The target was thiosulfate sulfurtransferase GlpE from Flavobacteriales.

Target sequence: MLKLFFYTLLVFLQSPFIQDVNKEEVENLLDKKILILDLRTEKEFMSGNIQGSFNLDFQKSEFIDNLENLDKNNEYMIYCMSGNRSRKASLIMKSLGFKVIYHYKNGYKDWIKD

Starting minibinder: MSSEAARRIREVIDRRGERALLDVLQNQRDHLRAARRRARRSSSGRRAYADRVQSLRQALARRFPGFSDAELDEFIDDLIDED

Predicted starting complex, target first:
Amino acid sequence: MLKLFFYTLLVFLQSPFIQDVNKEEVENLLDKKILILDLRTEKEFMSGNIQGSFNLDFQKSEFIDNLENLDKNNEYMIYCMSGNRSRKASLIMKSLGFKVIYHYKNGYKDWIKD
Amino acid sequence: MSSEAARRIREVIDRRGERALLDVLQNQRDHLRAARRRARRSSSGRRAYADRVQSLRQALARRFPGFSDAELDEFIDDLIDED
């Protein structure tokens, strides 16, 4: 009881956070028009992607420069194929001061599962 | 030298406070410019550019349902040509 109250208070202190989201939560975020960043290669992106996402390739040398040009107070959802690239990117974004990062950790492979 | 459609879309972005969207679109600019240059040199380049533009247009159409595909294309061209 007391630990839950303390945890809730800490969330109000507005520290940067990474929140893992599942497929259903991604579908809800799509309705809110959140900025979705597909961190896969351009080839992967063009072969299929989450509708409305924008490609920002994690493996490009300019990736960090591209992140630094983004508004860090905005909310973003990020994903890759299976979560490895996007987990690394989420930690970089947190260190750069991004306030709210939704991480679809199961990635595009989960998105296209029946 | 912005088109009227591009100006109207930028006004909607400003009214909604969606400057982060412009930041994301600006990250696309160099790739789009390179793809457009390749389109001038080959039919495979033209197909690749058309596919890239279509992907971007579809993402924009979700955010700007009151604008036609032609108006969205004008905005994309304006974004590519902007310095």

Every structure and binding effect described here was computed, not measured.

## Step 1: Positions 24, 51 and 52

With valine 24 to alanine, aspartate 51 to glutamine and arginine 52 to isoleucine, predicted binding deteriorated sharply from the starting baseline. No reliable pose emerged. Val24, on the binder's second helix, had rested against target Leu37 and Phe54, while Arg52, on the third, had paired with target Glu42. Losing hydrophobic bulk or that salt bridge may have mattered.

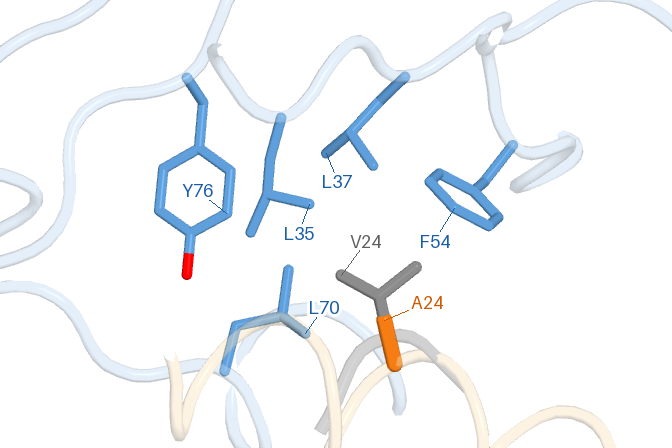
Valine 24 (gray) to alanine (orange), overlaid on the earlier pose near target Leu37 and Phe54 (blue). Dashes in these pictures mark polar contacts in a single prediction; the text counts only contacts that most of the models share.

## Step 2: Positions 28, 31 and 56

Mutating glutamine 28 to leucine, histidine 31 to lysine and leucine 56 to tyrosine seemed to hurt predicted binding badly, leaving the binder's placement uncertain. Leucine could not reproduce Gln28's hydrogen bond to the target's Asn55 backbone, and tyrosine may have crowded target Phe54, where Leu56 had sat.

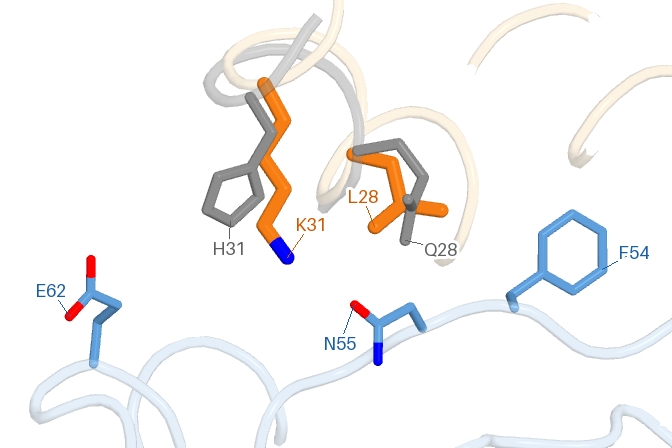
Glutamine 28 to leucine and histidine 31 to lysine, with target Phe54, Asn55 and Glu62.

## Step 3: Positions 25 and 55

Within the binder, leucine 25 to glutamine and serine 55 to glutamate greatly decreased predicted affinity. No convincing complex formed. The original residues had touched target Phe54 and Met46, respectively, and those greasy side chains were plausibly poor partners for an amide and a charge.

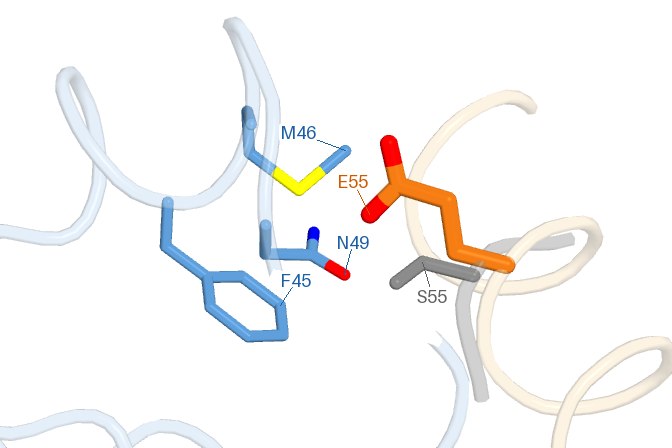
Serine 55 to glutamate, overlaid on the earlier pose near target Phe45, Met46 and Asn49.

## Step 4: Positions 20 and 23

With alanine 20 to serine and aspartate 23 to phenylalanine, the design ranked above the baseline in predicted binding and replaced it.

Early in the second helix, Ala20 had simply touched target Asn74. Ser20 nestled against target Leu70 and hydrogen-bonded to Tyr76 and the Asp71 backbone. Phe23 gave up aspartate's contacts with target Leu70 and Asp71 to lie against Asn66 and Asn69. Serine apparently took over securing this target loop while the ring added packing, though neither mutation was tested alone.

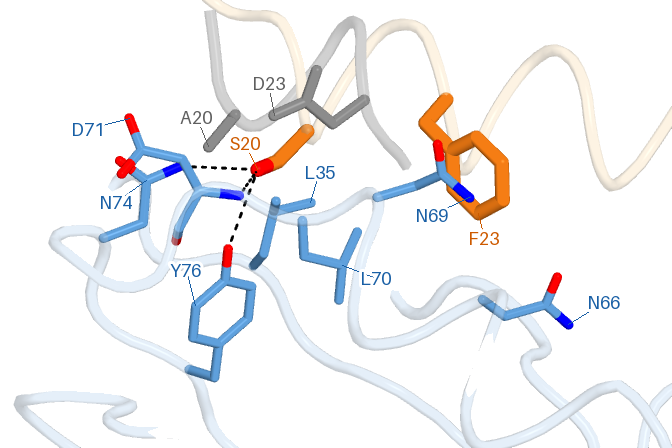
Alanine 20 to serine and aspartate 23 to phenylalanine, with target Asn66, Asn69, Leu70, Asp71 and Tyr76.

## Step 5: Positions 20, 23 and 25

Against the new baseline, serine 20 to arginine, phenylalanine 23 to glutamine and leucine 25 to isoleucine were predicted to make a much poorer binder. It could not be placed reliably. Arginine was probably too long for serine's niche, and the other mutations altered side chains that had met target Asn66, Asn69 and Phe54.

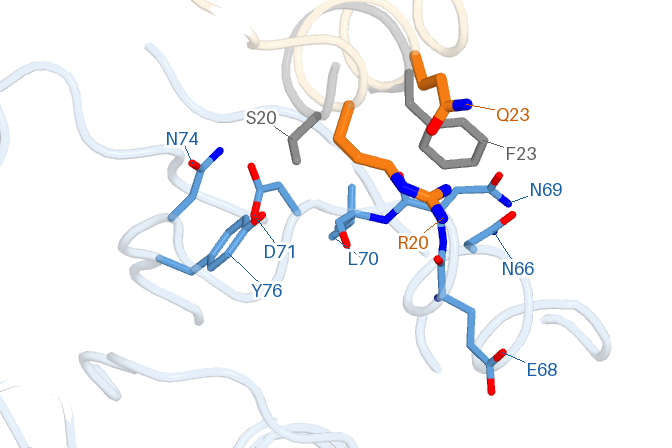
Serine 20 to arginine and phenylalanine 23 to glutamine, overlaid on the earlier pose near target Asn66, Asp71 and Tyr76.

## Step 6: Positions 58 and 63

Next came glutamine 58 to proline and arginine 63 to tyrosine, and modelled binding deteriorated. Arg63 had hydrogen-bonded to the target backbone at Lys33 and Ile34; Tyr63 bonded at Ile34 and Leu35 and leaned on Leu35 and Phe54. That looked like a reasonable trade, but Pro58 lost glutamine's hydrogen bond to target Gln51 and may have strained the third helix.

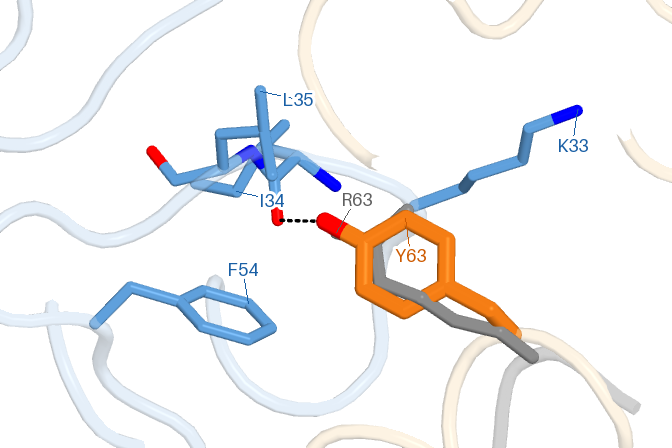
Arginine 63 to tyrosine, with target Lys33, Ile34, Leu35 and Phe54.

## Step 7: Positions 20 and 58

Serine 20 to methionine and glutamine 58 to methionine appeared to do serious harm to predicted binding. No dependable pose was found. Methionine's side chain was unlikely to replace the hydrogen bonds from Ser20 to target Asp71 and Tyr76, or from Gln58 to target Gln51.

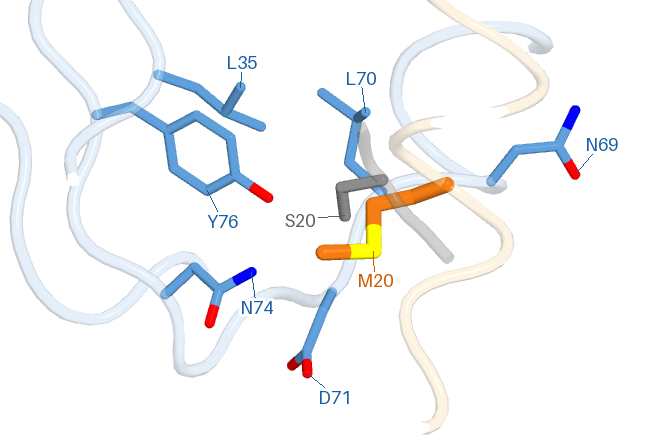
Serine 20 to methionine, with target Leu70, Asp71 and Tyr76.

## Step 8: Positions 19, 31 and 59

Together, arginine 19 to asparagine, histidine 31 to arginine and alanine 59 to tyrosine lowered the binder's computed affinity. Arg31 stayed against target Glu42 and added a bond to the Asn55 backbone, while Tyr59 reached target Phe54 as well as Gly52. However, Asn19 lost arginine's bond to the target's Asn69 backbone, and binder Arg52 left target Phe45. Those losses may have outweighed the gains.

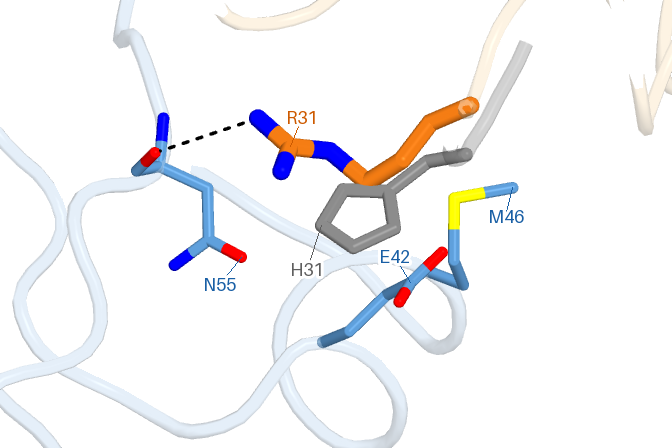
Histidine 31 to arginine, with target Glu42, Met46 and Asn55.

## Step 9: Positions 23, 24 and 63

With phenylalanine 23 to methionine, valine 24 to methionine and arginine 63 to threonine, expected binding fell below the baseline. Met24 spread beyond target Phe54 to Leu37, Asn55 and Leu56, but Met23 and Thr63 only grazed the target. The binder shifted, and Ser20 lost its hydrogen bonds. Extra bulk in mid-interface may have displaced contacts elsewhere.

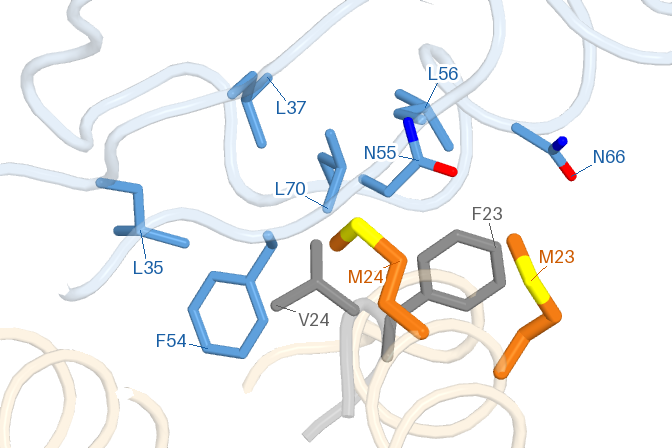
Valine 24 to methionine and phenylalanine 23 to methionine, with target Leu37, Phe54, Leu56 and Asn66.

## Step 10: Positions 34, 52 and 63

Alanine 34 to arginine, arginine 52 to glycine and arginine 63 to phenylalanine were predicted to make a better binder, and all three joined the baseline.

Where alanine had made no lasting contact, Arg34 formed a salt bridge with target Glu42. Phe63 exchanged arginine's backbone bonds for hydrophobic packing against target Leu35 and Phe54. Gly52 largely withdrew from target Phe45 and Met46, perhaps making room for binder Gln28 and His31, which now met Phe45. Any of these mutations could have contributed.

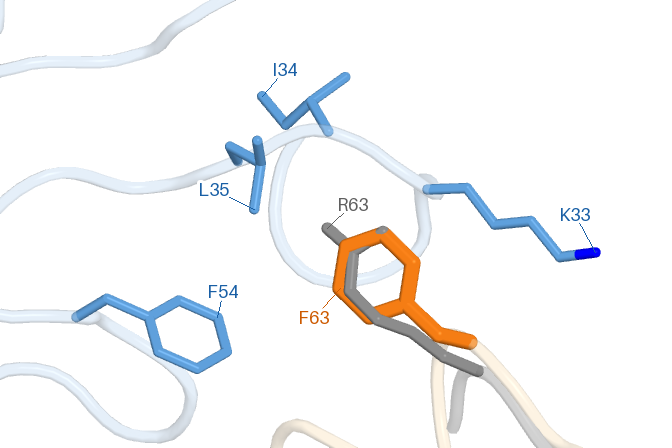
Arginine 63 to phenylalanine, with target Lys33, Ile34, Leu35 and Phe54.

## Step 11: Positions 27 and 31

After asparagine 27 to lysine and histidine 31 to methionine, predicted binding remained about the same, so the baseline stayed. Lys27 lost asparagine's bond to the target's Asn55 backbone. Met31 dropped histidine's bonds to target Glu42 and Asn55 but still covered Glu42, Phe45 and Met46. A new salt bridge from binder Arg38 to Glu42 may have compensated.

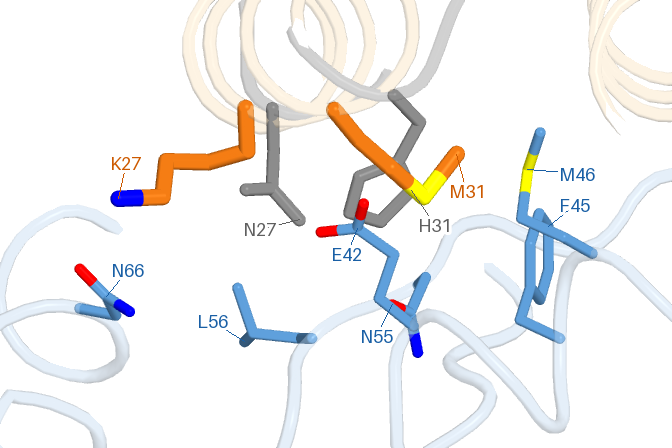
Histidine 31 to methionine and asparagine 27 to lysine, with target Glu42, Phe45, Met46 and Asn55.

## Step 12: Positions 20 and 32

Serine 20 to phenylalanine and leucine 32 to threonine seemed to hurt modelled binding severely. Phe20 touched target Leu35, Leu70 and Asp71 but lacked serine's hydrogen bonds, which in this baseline reached Asp71, Asn74 and Tyr76. Since Leu32 had only brushed target Met46, those missing bonds were the likelier cause.

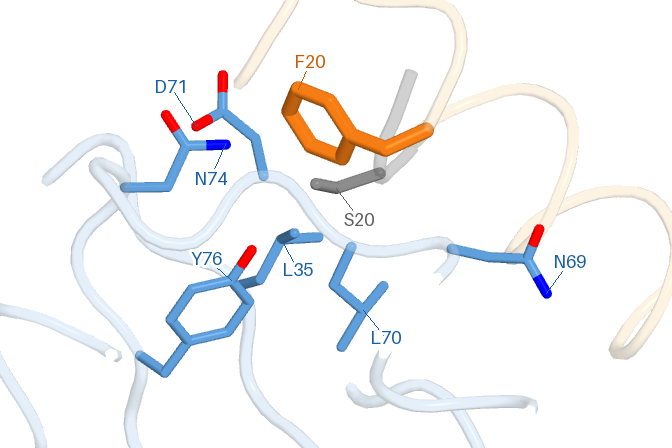
Serine 20 to phenylalanine, with target Leu35, Leu70, Asp71 and Tyr76.

## Step 13: Positions 31, 49 and 55

Histidine 31 to methionine, tyrosine 49 to phenylalanine and serine 55 to alanine left predicted affinity essentially unaltered and were not kept. Position 49 stayed off the interface, and Ala55 lost serine's bond to target Asn49. Met31 again covered target Glu42, Phe45 and Met46, suggesting that histidine's hydrogen bonds were dispensable when this packing remained.

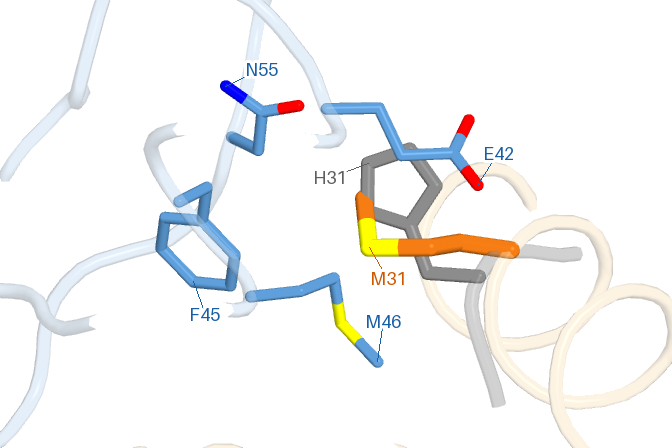
Histidine 31 to methionine, with target Glu42, Phe45, Met46 and Asn55.

## Step 14: Positions 20, 21 and 38

With serine 20 to leucine, leucine 21 to alanine and arginine 38 to glutamate, predicted binding ranked far below the baseline. Without a trustworthy pose, the causes could only be inferred: Leu20 lacked the hydrogen-bonding hydroxyl, Ala21 offered less surface to target Phe54, and Glu38 risked repelling target Glu42.

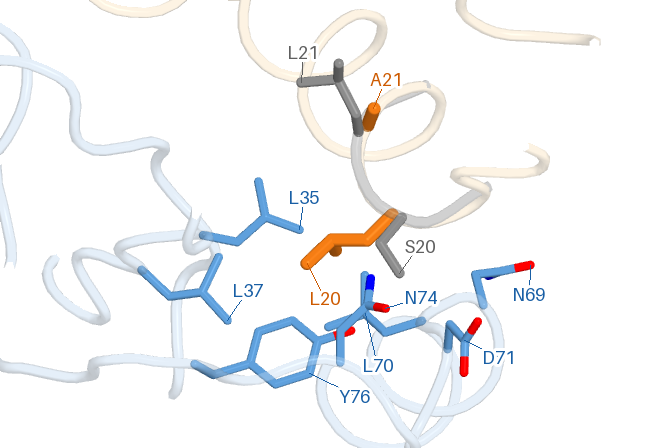
Serine 20 to leucine and leucine 21 to alanine, overlaid on the earlier pose near target Leu35, Leu70 and Tyr76.

## Step 15: Positions 20, 34 and 58

Against the baseline, serine 20 to alanine, arginine 34 to glutamate and glutamine 58 to arginine were predicted to give a far poorer binder. Arg58 still met target Gln51. Ala20 touched target Leu70 without serine's hydrogen bonds, and Glu34 lost the salt bridge to target Glu42. Small size alone may not have sufficed at position 20, although the charge reversal could also explain the drop.

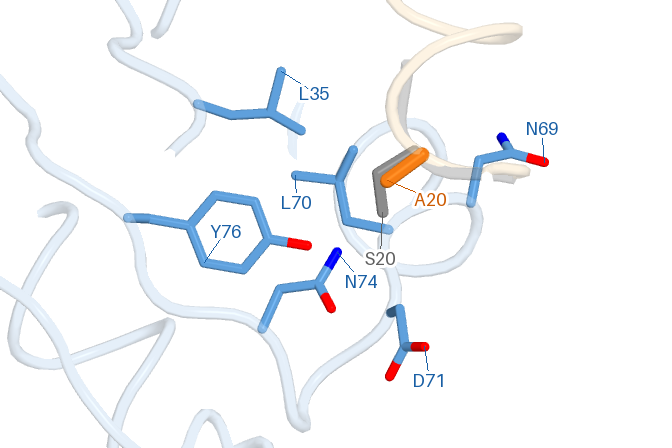
Serine 20 to alanine, with target Leu70, Asp71, Asn74 and Tyr76.

## Step 16: Positions 23, 24 and 58

Following phenylalanine 23 to tyrosine, valine 24 to glutamine and glutamine 58 to asparagine, computed binding deteriorated steeply. Tyr23 and Asn58 gained hydrogen bonds to target Asn66 and Gln51, respectively. But Gln24 pressed a polar side chain against target Leu37 and Phe54, probably a costly mismatch. Binder Asn27 also lost its bond to target Asn55, and His31 slipped off target Phe45 and Met46.

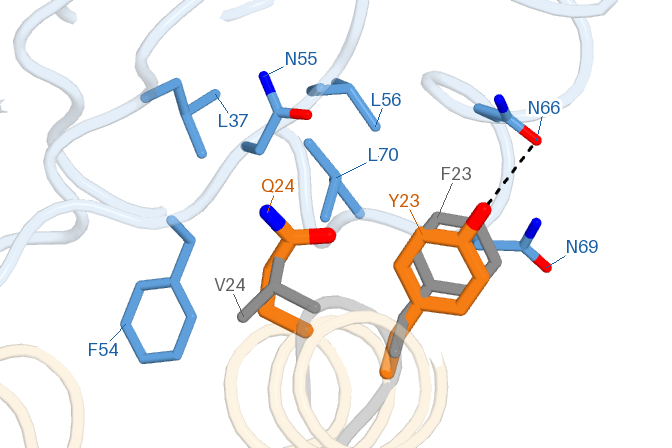
Phenylalanine 23 to tyrosine and valine 24 to glutamine, with target Leu37, Phe54 and Asn66.

## Step 17: Positions 38 and 63

Arginine 38 to asparagine and phenylalanine 63 to leucine appeared to weaken predicted binding. Leu63 kept target Phe54 but touched Lys33 instead of Leu35, perhaps covering the hydrophobic patch less well than a ring. Arg38 had only skimmed target Glu42 and Asn38 made no lasting contact, yet nearby binder His31 and Arg34 also lost some interactions.

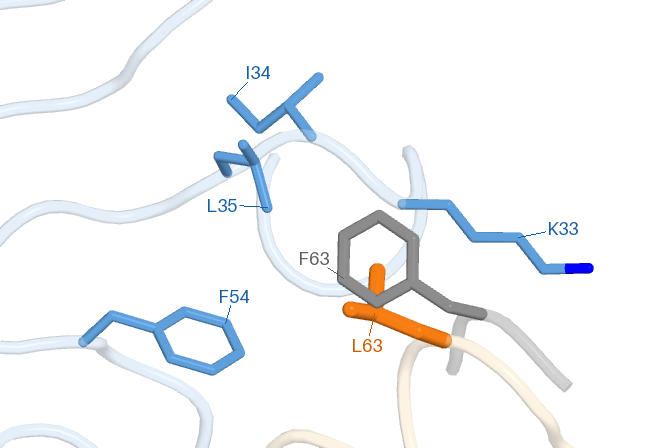
Phenylalanine 63 to leucine, with target Lys33, Leu35 and Phe54.

## Step 18: Positions 23 and 34

Phenylalanine 23 to tryptophan and arginine 34 to lysine greatly reduced the binder's expected affinity. Lys34 preserved the salt bridge to target Glu42, and Trp23 added target Leu56 and Leu70 to its partners. Elsewhere, binder Leu21 left target Phe54 and Ser55 released target Asn49, while other contacts formed. These exchanges did not clearly explain so large a drop.

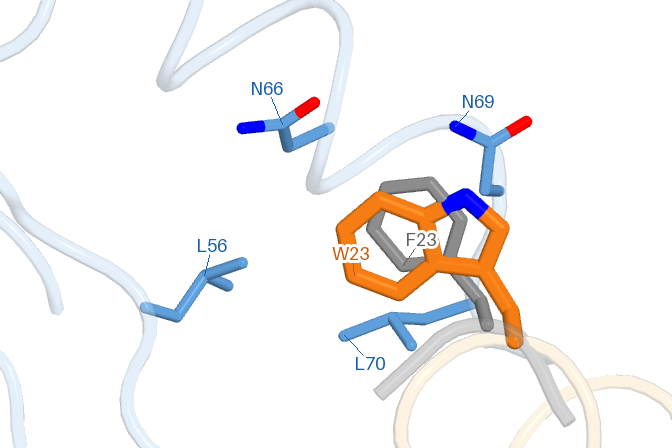
Phenylalanine 23 to tryptophan, with target Leu56, Asn66, Asn69 and Leu70.

## What the target wants

The best design came from step 10 and outranked the start, with a confidently predicted interface. It combined alanine 20 to serine, aspartate 23 to phenylalanine, alanine 34 to arginine, arginine 52 to glycine and arginine 63 to phenylalanine.

Final sequence: MSSEAARRIREVIDRRGERSLLFVLQNQRDHLRRARRRARRSSSGRRAYADGVQSLRQALARFFPGFSDAELDEFIDDLIDED

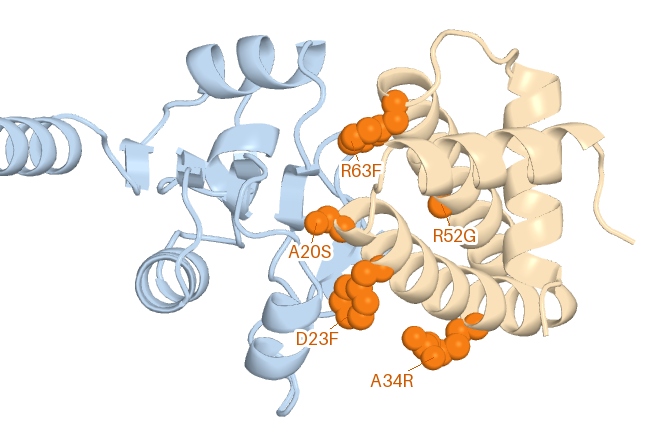
The final complex, with the target pale blue, the binder pale orange and side chains that differ from the start as orange spheres.

Because mutations always came in groups, the preferences at single positions are inferences. The predictions most consistently favored a small hydrogen-bonding serine at binder position 20, facing target Asp71, Asn74 and Tyr76. Every design that replaced it fared far worse. Around target Phe54, they favored a hydrophobic cluster of binder Leu21, Val24, Ala59 and Phe63, with that ring also covering target Leu35.

They also favored phenylalanine at 23 against target Asn66 and Asn69, and arginine at 34 opposite target Glu42. Position 31 accepted either histidine or methionine against target Phe45 and Met46.

The predictions argued against bulk at 20, a polar or differently sized residue at 24, negative charge facing target Glu42, and proline within the third helix. Added contacts were no guarantee: larger side chains often touched more of the target in designs predicted to bind less well.